The target is a cupin type-2 domain-containing protein from Hyphomicrobiales.

Target sequence: MMPQKDVQISVSTYDIPAGAKLPEHKHPHPRYGYMQSGTLRVTNLDVNKTETYSAGSFILEAVDQWHKAENIGSEPVKLLVIDVKPKGAVATVLKAD

Starting nanobody, numbered sequentially along the chain: EVQLVESGGGLVQPGGSLRLSCTTSTSLGNTKLIGWYRQAPGKQRELVASIRRSGKIKYADSMKGRFTISRDNARNTVFLEMNNLTTEDTAVYYCNADVWITEFIVIDYWGQGTQVTVSS

Folding the sequences together gives this model.
Amino acid sequence: MMPQKDVQISVSTYDIPAGAKLPEHKHPHPRYGYMQSGTLRVTNLDVNKTETYSAGSFILEAVDQWHKAENIGSEPVKLLVIDVKPKGAVATVLKAD
Amino acid sequence: EVQLVESGGGLVQPGGSLRLSCTTSTSLGNTKLIGWYRQAPGKQRELVASIRRSGKIKYADSMKGRFTISRDNARNTVFLEMNNLTTEDTAVYYCNADVWITEFIVIDYWGQGTQVTVSS
């Protein structure tokens, strides 16, 4: 019988200033987003699909897929984020330099 | 807020050399990517050279062999050495950096530019 890992559910808020970018990254574990304000463009590089999210939208991020994001609006993006992952696991992996 | 300050531009004769400097108000270790762009009148801004935090360097193909990018991490300064200049190199040269503001978010900063004029 394998040891059961503790699973954490973390709720965070992020503030992404106007003009800011999230370079290529992925989430090895489930992450869910809710757009509280602003306009975020997200490009999934694994499937070559780009979507734009605005206030009131949910972001259902694909597990372990490379993507990037940009605040394309003039106001800060306020994003509520829910991570479901093993205790101590990283939520985000940046693409190597 | 990060500031990028260029210096070293000026008037030079064809075949001459110039060294540009860009001093940052943040540690170079906080930059994802820093380098030089240029814009000639009536043309689009184009990459000249860049250096990543890792030290990996990229040059635009047309500048390869004549221009050298380097950095001094202790002085938070990036250099562009330009040799064998021609009138085609006349442009405003801009320092540009992607700077980490959190572990996962970058903001793109531009300097005000320094004029390089190659004329006899």
């Amino acid at each position: 019988m394998m040891p059961q890992k503790d699973v954490q559910i973390s709720v965070s808020t992020y503030d992404i200033p106007a003009g800011a970018k999230l370079p290529e990254h992925k989430h090895p574990h489930p992450r869910y987003g809710y757009m509280q304000s602003g306009t975020l463009r997200v490009t999934n590089l694994d499937v070559n699909k780009t979507e734009t999210y605005s206030a009131g939208s949910f972001i259902l991020e694909a597990v372990d897929q490379w993507h990037k994001a940009e605040n394309i609006g003039s106001e800060p993006v306020k994003l509520l984020v829910i991570d479901v992952k093993p205790k101590g696991a990283v939520a985000t992996v940046l693409k190597a330099d | 807020e990060v500031q990028l300050v260029e210096s070293g531009g000026g008037l030079v004769q064809p075949g001459g050399s110039l060294r540009l400097s860009c001093t940052t108000s943040t540690s170079l270790g906080n930059t994802k990517l820093i380098g030089w762009y240029r814009q000639a009148p009536g043309k689009q801004r184009e990459l000249v050279a860049s250096i990543r935090r890792s030290g990996k360097i990229k040059y635009a193909d047309s500048m390869k062999g004549r221009f050298t990018i380097s950095r001094d991490n202790a002085r938070n300064t990036v250099f562009l050495e330009m040799n064998n200049l021609t009138t085609e190199d006349t442009a405003v040269y801009y320092c540009n950096a992607d700077v980490w503001i959190t572990e996962f978010i970058v903001i793109d900063y531009w300097g005000q530019g320094t004029q390089v004029t190659v004329s006899s």

All structures and binding effects here are computational predictions, not laboratory measurements.

Problem: In the binder's CDR3, Trp100 lies against target Pro23 and Leu94, and Phe104 against Thr92 and Leu94. Val106 touches target Pro23 and Lys21, pairing backbones with the latter. Is predicted binding preserved with Trp100 to Met, Phe104 to Leu and Val106 to Tyr?

Solution: No, it is greatly reduced, and the binder cannot be placed reliably. Lost aromatic surface or crowding at 106 could be responsible.

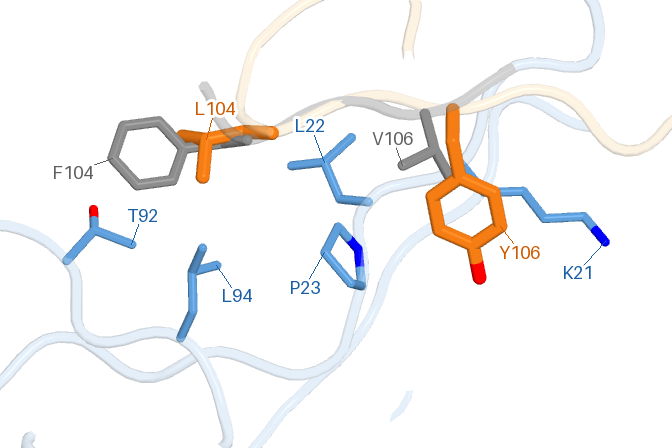
Phe104 to Leu and Val106 to Tyr near target Lys21, Pro23 and Leu94, with old side chains gray, new ones orange and target residues blue. Throughout, dashed lines are the polar contacts of just the one model drawn; only those that persist from model to model count as bonds in the text.

Problem: Ser54 in CDR2 hydrogen-bonds to target Asp97, while the binder's Trp100 and Phe104 flank target Leu94. How do Ser54 to Asn, Trp100 to Phe and Phe104 to Gly affect predicted recognition?

Solution: Recognition suffers badly, with no dependable binding arrangement. Glycine removes a nonpolar side chain and adds flexibility, a plausible but unisolated cause.

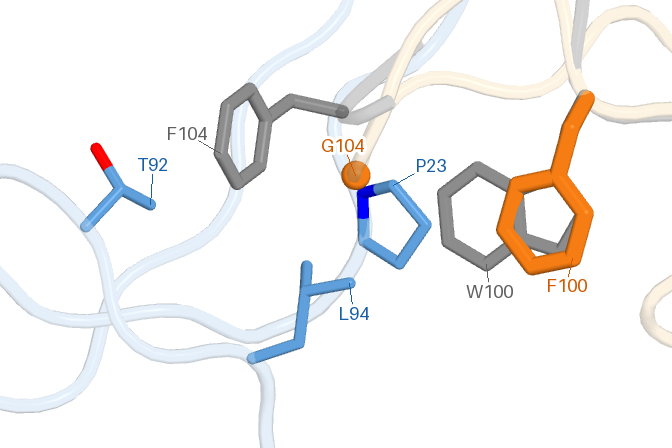
Phe104 to Gly and Trp100 to Phe, overlaid on the earlier pose, near target Pro23, Thr92 and Leu94.

Problem: Arg52 in CDR2 forms a salt bridge with target Asp97. Is a design with Arg52 to Ser, plus Trp100 to Phe and Phe104 to Ser beside target Leu94, predicted to bind worse than the current lead?

Solution: Yes, far worse, and its placement is uncertain. The serines probably supply neither the charge pairing nor the nonpolar cover they replace.

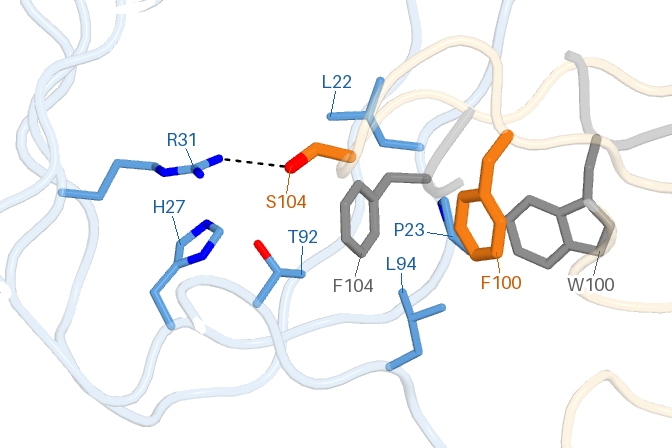
Phe104 to Ser and Trp100 to Phe near target Pro23, Thr92 and Leu94.

Problem: Along CDR3, Phe104 meets target Thr92 and Leu94, Ile105 meets Ile16 and Leu22, and Ile107 meets Pro17 and Ala20. How would you describe the predicted impact of Phe104 to Tyr, Ile105 to Pro and Ile107 to Val?

Solution: Strongly negative, most likely; no credible complex emerges. Proline may distort the backbone just where neighbouring Val106 pairs with the target strand.

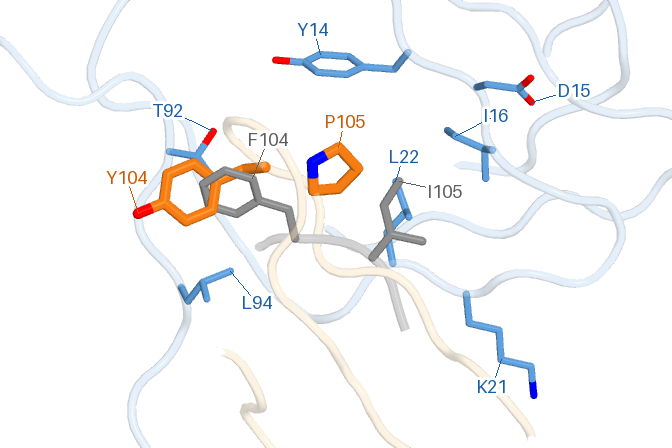
Phe104 to Tyr and Ile105 to Pro near target Ile16, Leu22, Thr92 and Leu94.

Problem: Arg53 in CDR2 only grazes target Asp97, whereas Phe104 rests on target Thr92 and Leu94. Is Arg53 to Lys with Phe104 to Pro a predicted improvement or a liability?

Solution: A severe liability, leaving the binding position unresolved. The peripheral mutation keeps its charge, so suspicion falls on removing the aromatic ring with nothing to replace it.

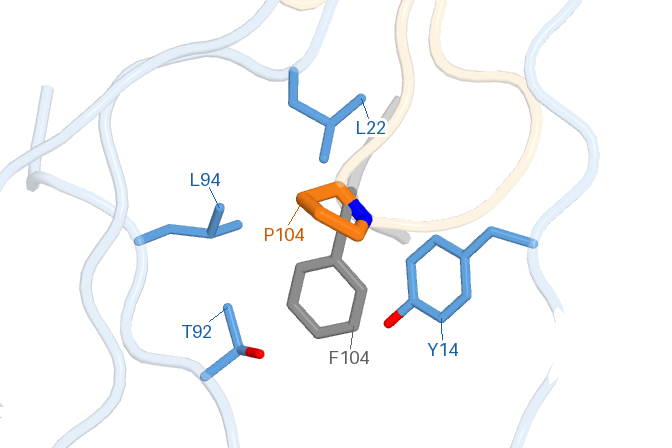
Phe104 to Pro near target Tyr14, Leu22, Thr92 and Leu94.

Problem: Lys32 in CDR1 touches target Pro23, and Thr102 in CDR3 has no consistent partner. In the model, do Lys32 to Tyr and Thr102 to Gln tighten or loosen the complex?

Solution: They tighten it, and this design becomes the current lead. Tyr32 keeps the Pro23 contact, and Gln102 hydrogen-bonds to the backbone of target Asp15. Binder Lys56 now leans on target Asp97, as Ser54 eases away. An aromatic face suits proline and glutamine reaches farther than threonine, so either may help.

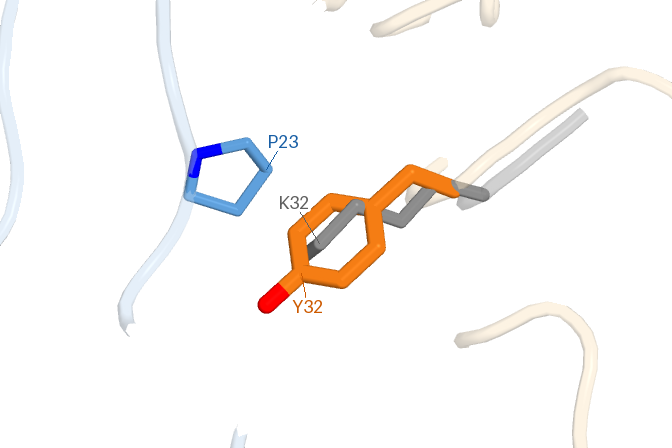
Lys32 to Tyr beside target Pro23.

Problem: In CDR3, Asp98 forms a salt bridge with target Lys21, Ile105 contacts Ile16 and Leu22, and Val106 pairs with Lys21's backbone. Does predicted binding survive Asp98 to Arg, Ile105 to Leu and Val106 to Ile?

Solution: No, it falls sharply, and the model finds no convincing fit. Arginine may repel Lys21, and even conservative changes could disturb the strand pairing.

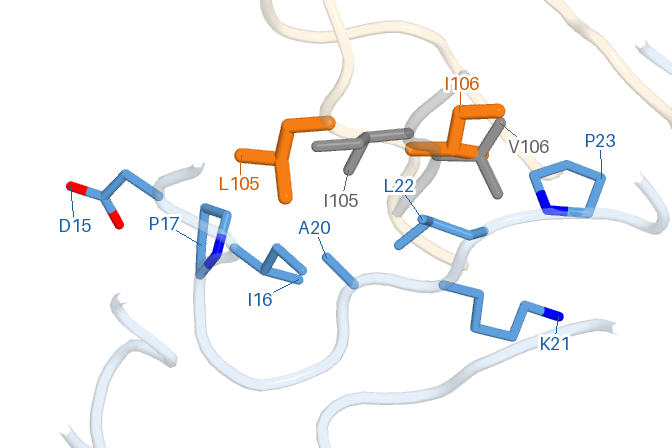
Ile105 to Leu and Val106 to Ile, overlaid on the earlier pose, near target Ile16, Lys21, Leu22 and Pro23.

Problem: The binder's Trp100 covers target Pro23 and Leu94, and Ile105 sits against Ile16 and Leu22. What do Trp100 to Leu and Ile105 to Met do to predicted recognition?

Solution: Recognition suffers. Met105 keeps the same partners, but Leu100 loses steady contact. The binder also loses Arg52's salt bridge to target Asp97 and Gln102's hydrogen bond to Asp15. The smaller side chain at 100 may support this arrangement less well.

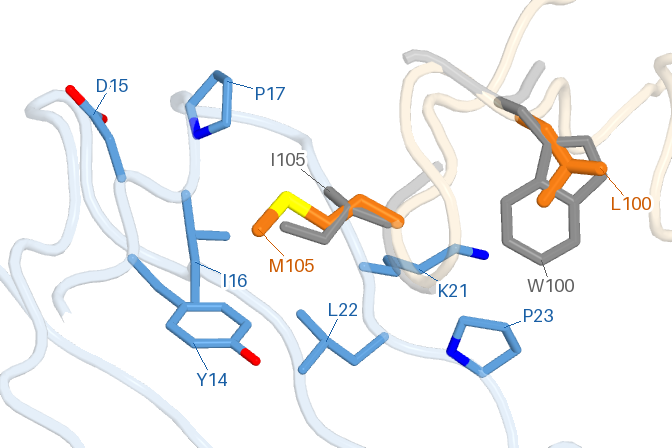
Ile105 to Met and Trp100 to Leu near target Ile16, Leu22 and Pro23.

Problem: The lead still has Asp98 paired with target Lys21 and Trp100 on target Pro23 and Leu94. With Asp98 to Leu and Trp100 to Phe, is predicted binding worse?

Solution: No, it is better, and both mutations join the current lead. Phe100 keeps Leu94, while Leu98 has no lasting target contact. Binder Asp108 takes over the Lys21 salt bridge, and Lys56 loses a hydrogen bond to target Asp97's backbone. These contacts do not explain the gain, but they suggest Phe100 alone did not cause the earlier setbacks.

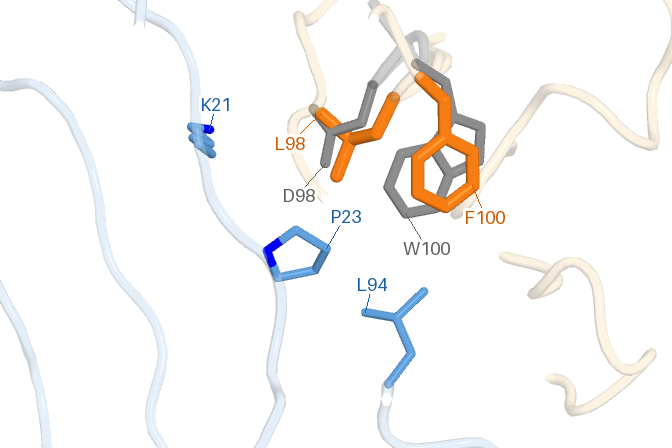
Trp100 to Phe and Asp98 to Leu near target Lys21, Pro23 and Leu94.

Problem: The binder's Phe100 and Phe104 both touch target Leu94, and Phe104 also touches Thr92. What is the predicted impact of Phe100 to Tyr and Phe104 to Gln?

Solution: Negative, most likely, and the binder shifts. Tyr100 loses steady contact, and Gln104 hydrogen-bonds to target Tyr14 and Arg31. Binder Tyr32 moves from target Pro23 to Asp97, Leu98 reaches Pro23, and Arg52 and Ser54 loosen their hold on Asp97. The new polar bonds apparently cannot repay the lost cover over Leu94.

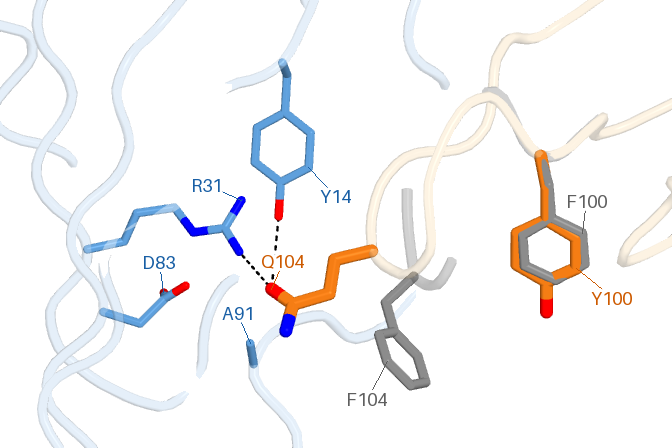
Phe104 to Gln and Phe100 to Tyr near target Tyr14 and Arg31, with the old binder overlaid on the new pose.

Problem: The binder's Tyr32 and Val106 both touch target Pro23, and Val106 also pairs with target Lys21. Do Tyr32 to Phe and Val106 to Trp help or harm predicted binding?

Solution: They harm it greatly, and no trustworthy placement results. Tryptophan may be too bulky for the paired backbones, though the lost hydroxyl at 32 could also matter.

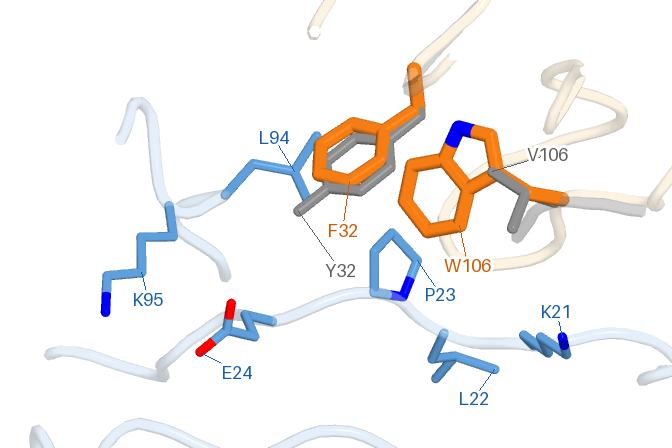
Val106 to Trp and Tyr32 to Phe, overlaid on the earlier pose, near target Lys21, Pro23 and Leu94.

Problem: Binder Tyr32 meets target Pro23, Arg52 pairs with Asp97, and Phe104 covers Thr92 and Leu94. Do Tyr32 to Lys, Arg52 to Thr and Phe104 to Pro tighten or loosen the modelled complex?

Solution: They loosen it drastically, leaving no well-defined arrangement. Giving up aromatic surface and a salt bridge together probably removes too much support.

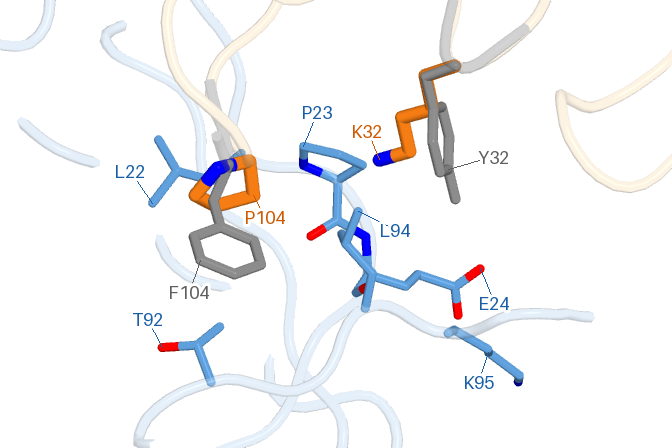
Phe104 to Pro and Tyr32 to Lys, overlaid on the earlier pose, near target Pro23, Thr92 and Leu94.

Problem: With Arg52 bridging to target Asp97 and Phe104 on target Thr92 and Leu94, is predicted binding preserved after Arg52 to Glu and Phe104 to Asp?

Solution: No, it is much reduced, and the binder shifts. Glu52 finds no stable partner. Asp104 hydrogen-bonds to target Tyr14 and Thr92 and forms a salt bridge with Arg31, but sits near Asp83. Binder Tyr32, Ser54 and Lys56 lose contacts, while Leu98, Ile101 and Gln102 gain others. Repulsion from the target's aspartates plausibly outweighs the gains.

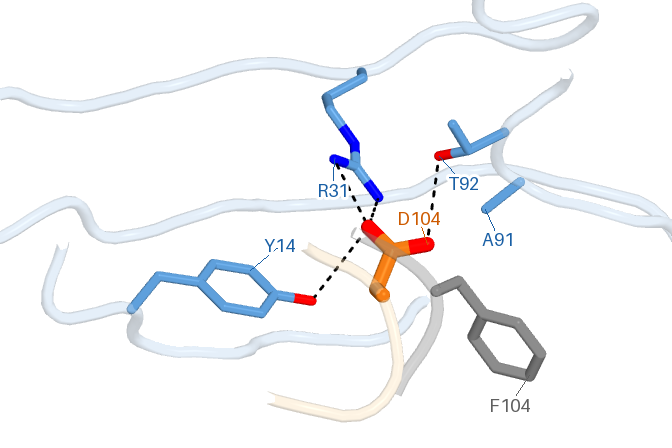
Phe104 to Asp near target Tyr14, Arg31 and Thr92, with the old binder overlaid on the new pose.

Problem: In CDR3, Phe100 touches target Leu94, Phe104 touches Thr92 and Leu94, and Ile107 touches Ala20. How does predicted recognition respond to Phe100 to Leu, Phe104 to Leu and Ile107 to Leu?

Solution: It suffers. Leu100 keeps Leu94, Leu107 adds Pro17, and Leu104 turns toward target Tyr14, Leu22 and His25. Binder Gln102 and Ile105 gain contact with Tyr14, but Ile101 leaves Pro17 and Asp108 loses its Lys21 salt bridge. Leaving Thr92 and Leu94 without an aromatic partner may be the cost.

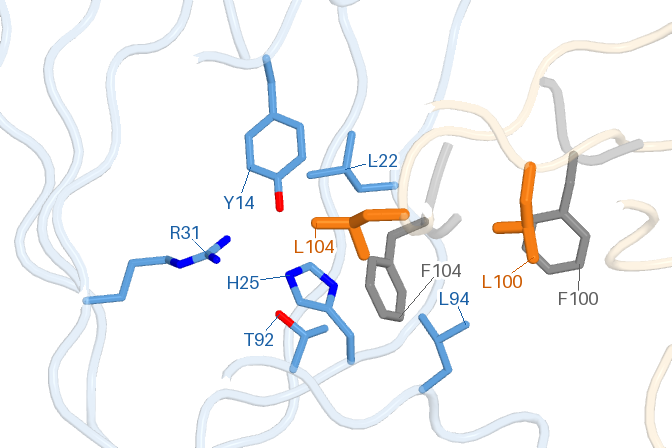
Phe104 to Leu and Phe100 to Leu near target Tyr14, Leu22, His25 and Leu94.

Problem: Glu103 in CDR3 just brushes target Leu94, Phe104 covers Thr92 and Leu94, and Ile107 touches Ala20. Is a design with Glu103 to Phe, Phe104 to Pro and Ile107 to Gln predicted to bind worse than the current lead?

Solution: No, it is better, and it becomes the current lead. Phe103 takes over Thr92 and Leu94, while Pro104 nestles against target Leu22, His25 and Thr92. Gln107 meets Pro17, and binder Ile105 adds Tyr14. Proline probably works here because the neighbouring ring fills the vacated role, which the earlier Pro104 designs lacked. No mutation's share is isolated.

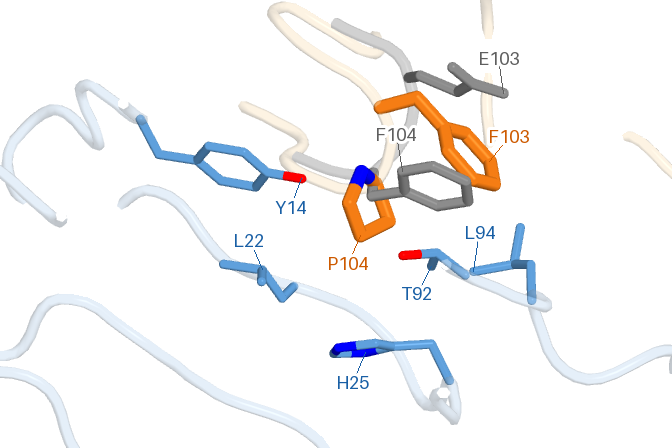
Phe104 to Pro and Glu103 to Phe near target Leu22, His25, Thr92 and Leu94.

Problem: Binder Tyr32 now spans target Pro23 and Leu94, and Pro104 sits against Leu22, His25 and Thr92. How would you rate the predicted impact of Tyr32 to Phe and Pro104 to Lys?

Solution: Strongly negative, most likely. Phe32 keeps only Pro23. Lys104 touches target Leu22 and hydrogen-bonds to Tyr14, but approaches Arg31, which probably repels it. Binder Arg52 trades Asp97 for target Glu24, and Ile105 leaves Tyr14.

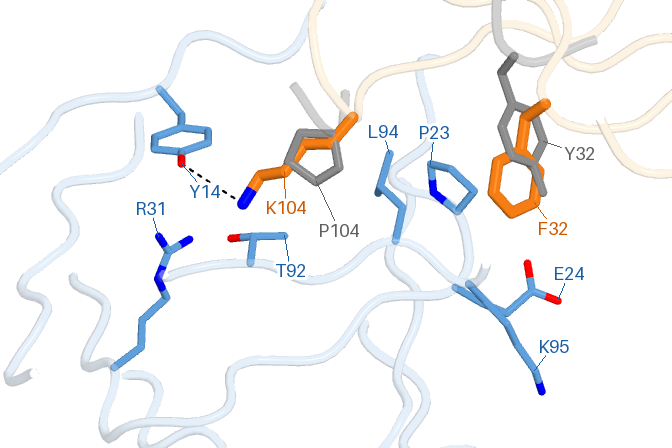
Pro104 to Lys and Tyr32 to Phe near target Tyr14, Pro23, Arg31 and Leu94.

Problem: Arg52 retains its salt bridge to target Asp97, while Asp108 in CDR3 now only skims target Lys21. Are Arg52 to Phe and Asp108 to Gly a predicted asset or a liability?

Solution: A liability. Phe52 settles on target Ala96, Gly108 makes no steady contact, and binder Pro104 loses His25. The missing salt bridge is the likeliest cause, although glycine may also slacken the loop.

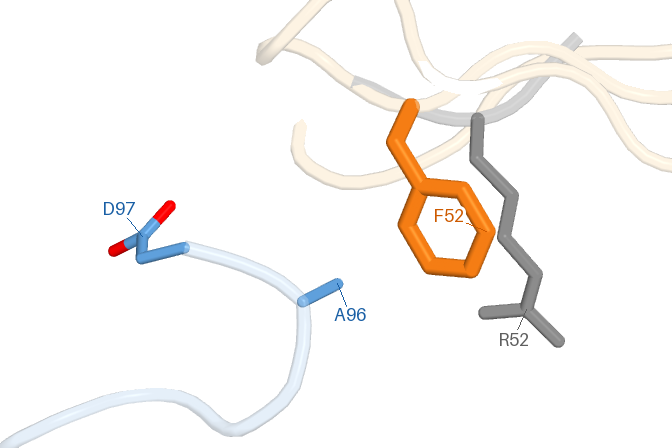
Arg52 to Phe near target Ala96 and Asp97.

Problem: In CDR3, Phe100 touches target Leu94, Pro104 meets Leu22, His25 and Thr92, and Ile105 meets Tyr14, Ile16 and Leu22. Do Phe100 to Trp, Pro104 to Leu and Ile105 to Lys tighten or loosen the modelled complex?

Solution: They loosen it severely, and the binder's position becomes uncertain. Since earlier leads carried Trp100, likelier causes are a charge among Ile105's nonpolar partners and the loss of proline's rigidity.

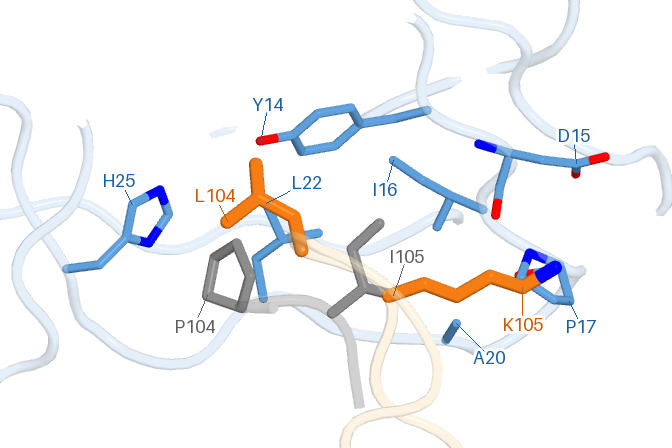
Pro104 to Leu and Ile105 to Lys, overlaid on the earlier pose, near target Tyr14, Ile16, Leu22 and His25.

Problem: Thr31 in CDR1 has no regular target contact, Arg53 grazes target Leu94, and Asp108 grazes target Lys21. Is predicted binding preserved with Thr31 to Ile, Arg53 to Lys and Asp108 to Glu?

Solution: Yes, essentially, and the current lead stays. None of the new side chains engages the target steadily, which probably explains the indifference.

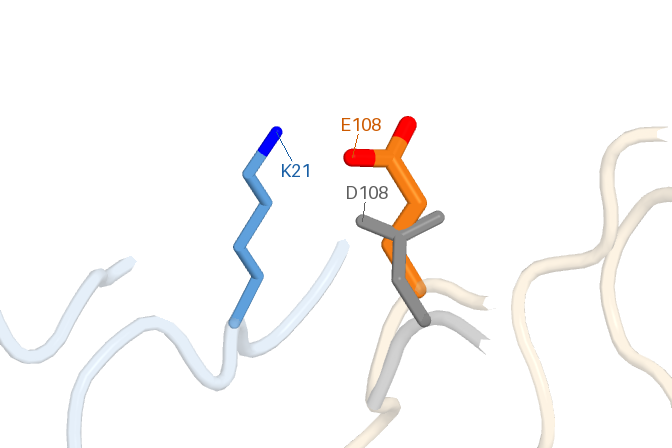
Asp108 to Glu near target Lys21.

The best design carries Lys32 to Tyr, Asp98 to Leu, Trp100 to Phe, Thr102 to Gln, Glu103 to Phe, Phe104 to Pro and Ile107 to Gln. It is predicted to bind far better than the start, with moderate confidence in its interface.

Final sequence: EVQLVESGGGLVQPGGSLRLSCTTSTSLGNTYLIGWYRQAPGKQRELVASIRRSGKIKYADSMKGRFTISRDNARNTVFLEMNNLTTEDTAVYYCNALVFIQFPIVQDYWGQGTQVTVSS

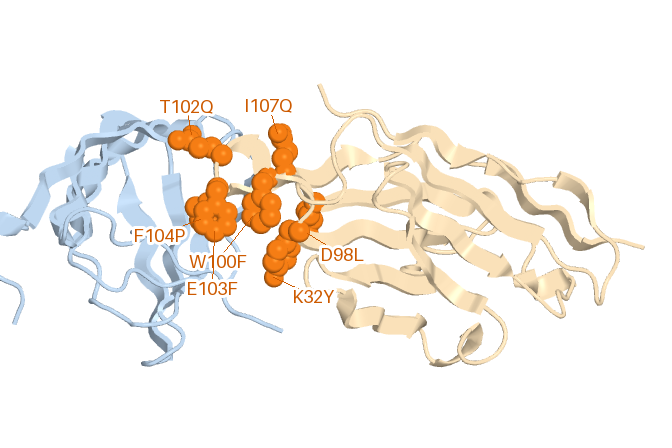
The final complex, with the target pale blue, the binder pale orange and side chains that differ from the start as orange spheres.

The predictions favor a CDR3 that pairs with the target's strand at Lys21 through Val106, while Ile105 covers target Tyr14, Ile16 and Leu22. Every design changing either binder position did worse, though always with other mutations. Target Pro23, Thr92 and Leu94 suit aromatic partners, here Tyr32, Phe100 and Phe103. Compact Pro104 fits against target Leu22 and His25, apparently provided Phe103 accompanies it. Binder Gln102 reaches the backbone of target Thr13, and Ile101 and Gln107 flank target Pro17. Target Asp97 favors a positive Arg52, supported by Ser54 and Lys56.

The predictions disfavor polar or charged side chains at binder position 104, proline or lysine at 105, extra bulk at 106, losing Arg52, and leaving target Thr92 and Leu94 without an aromatic partner.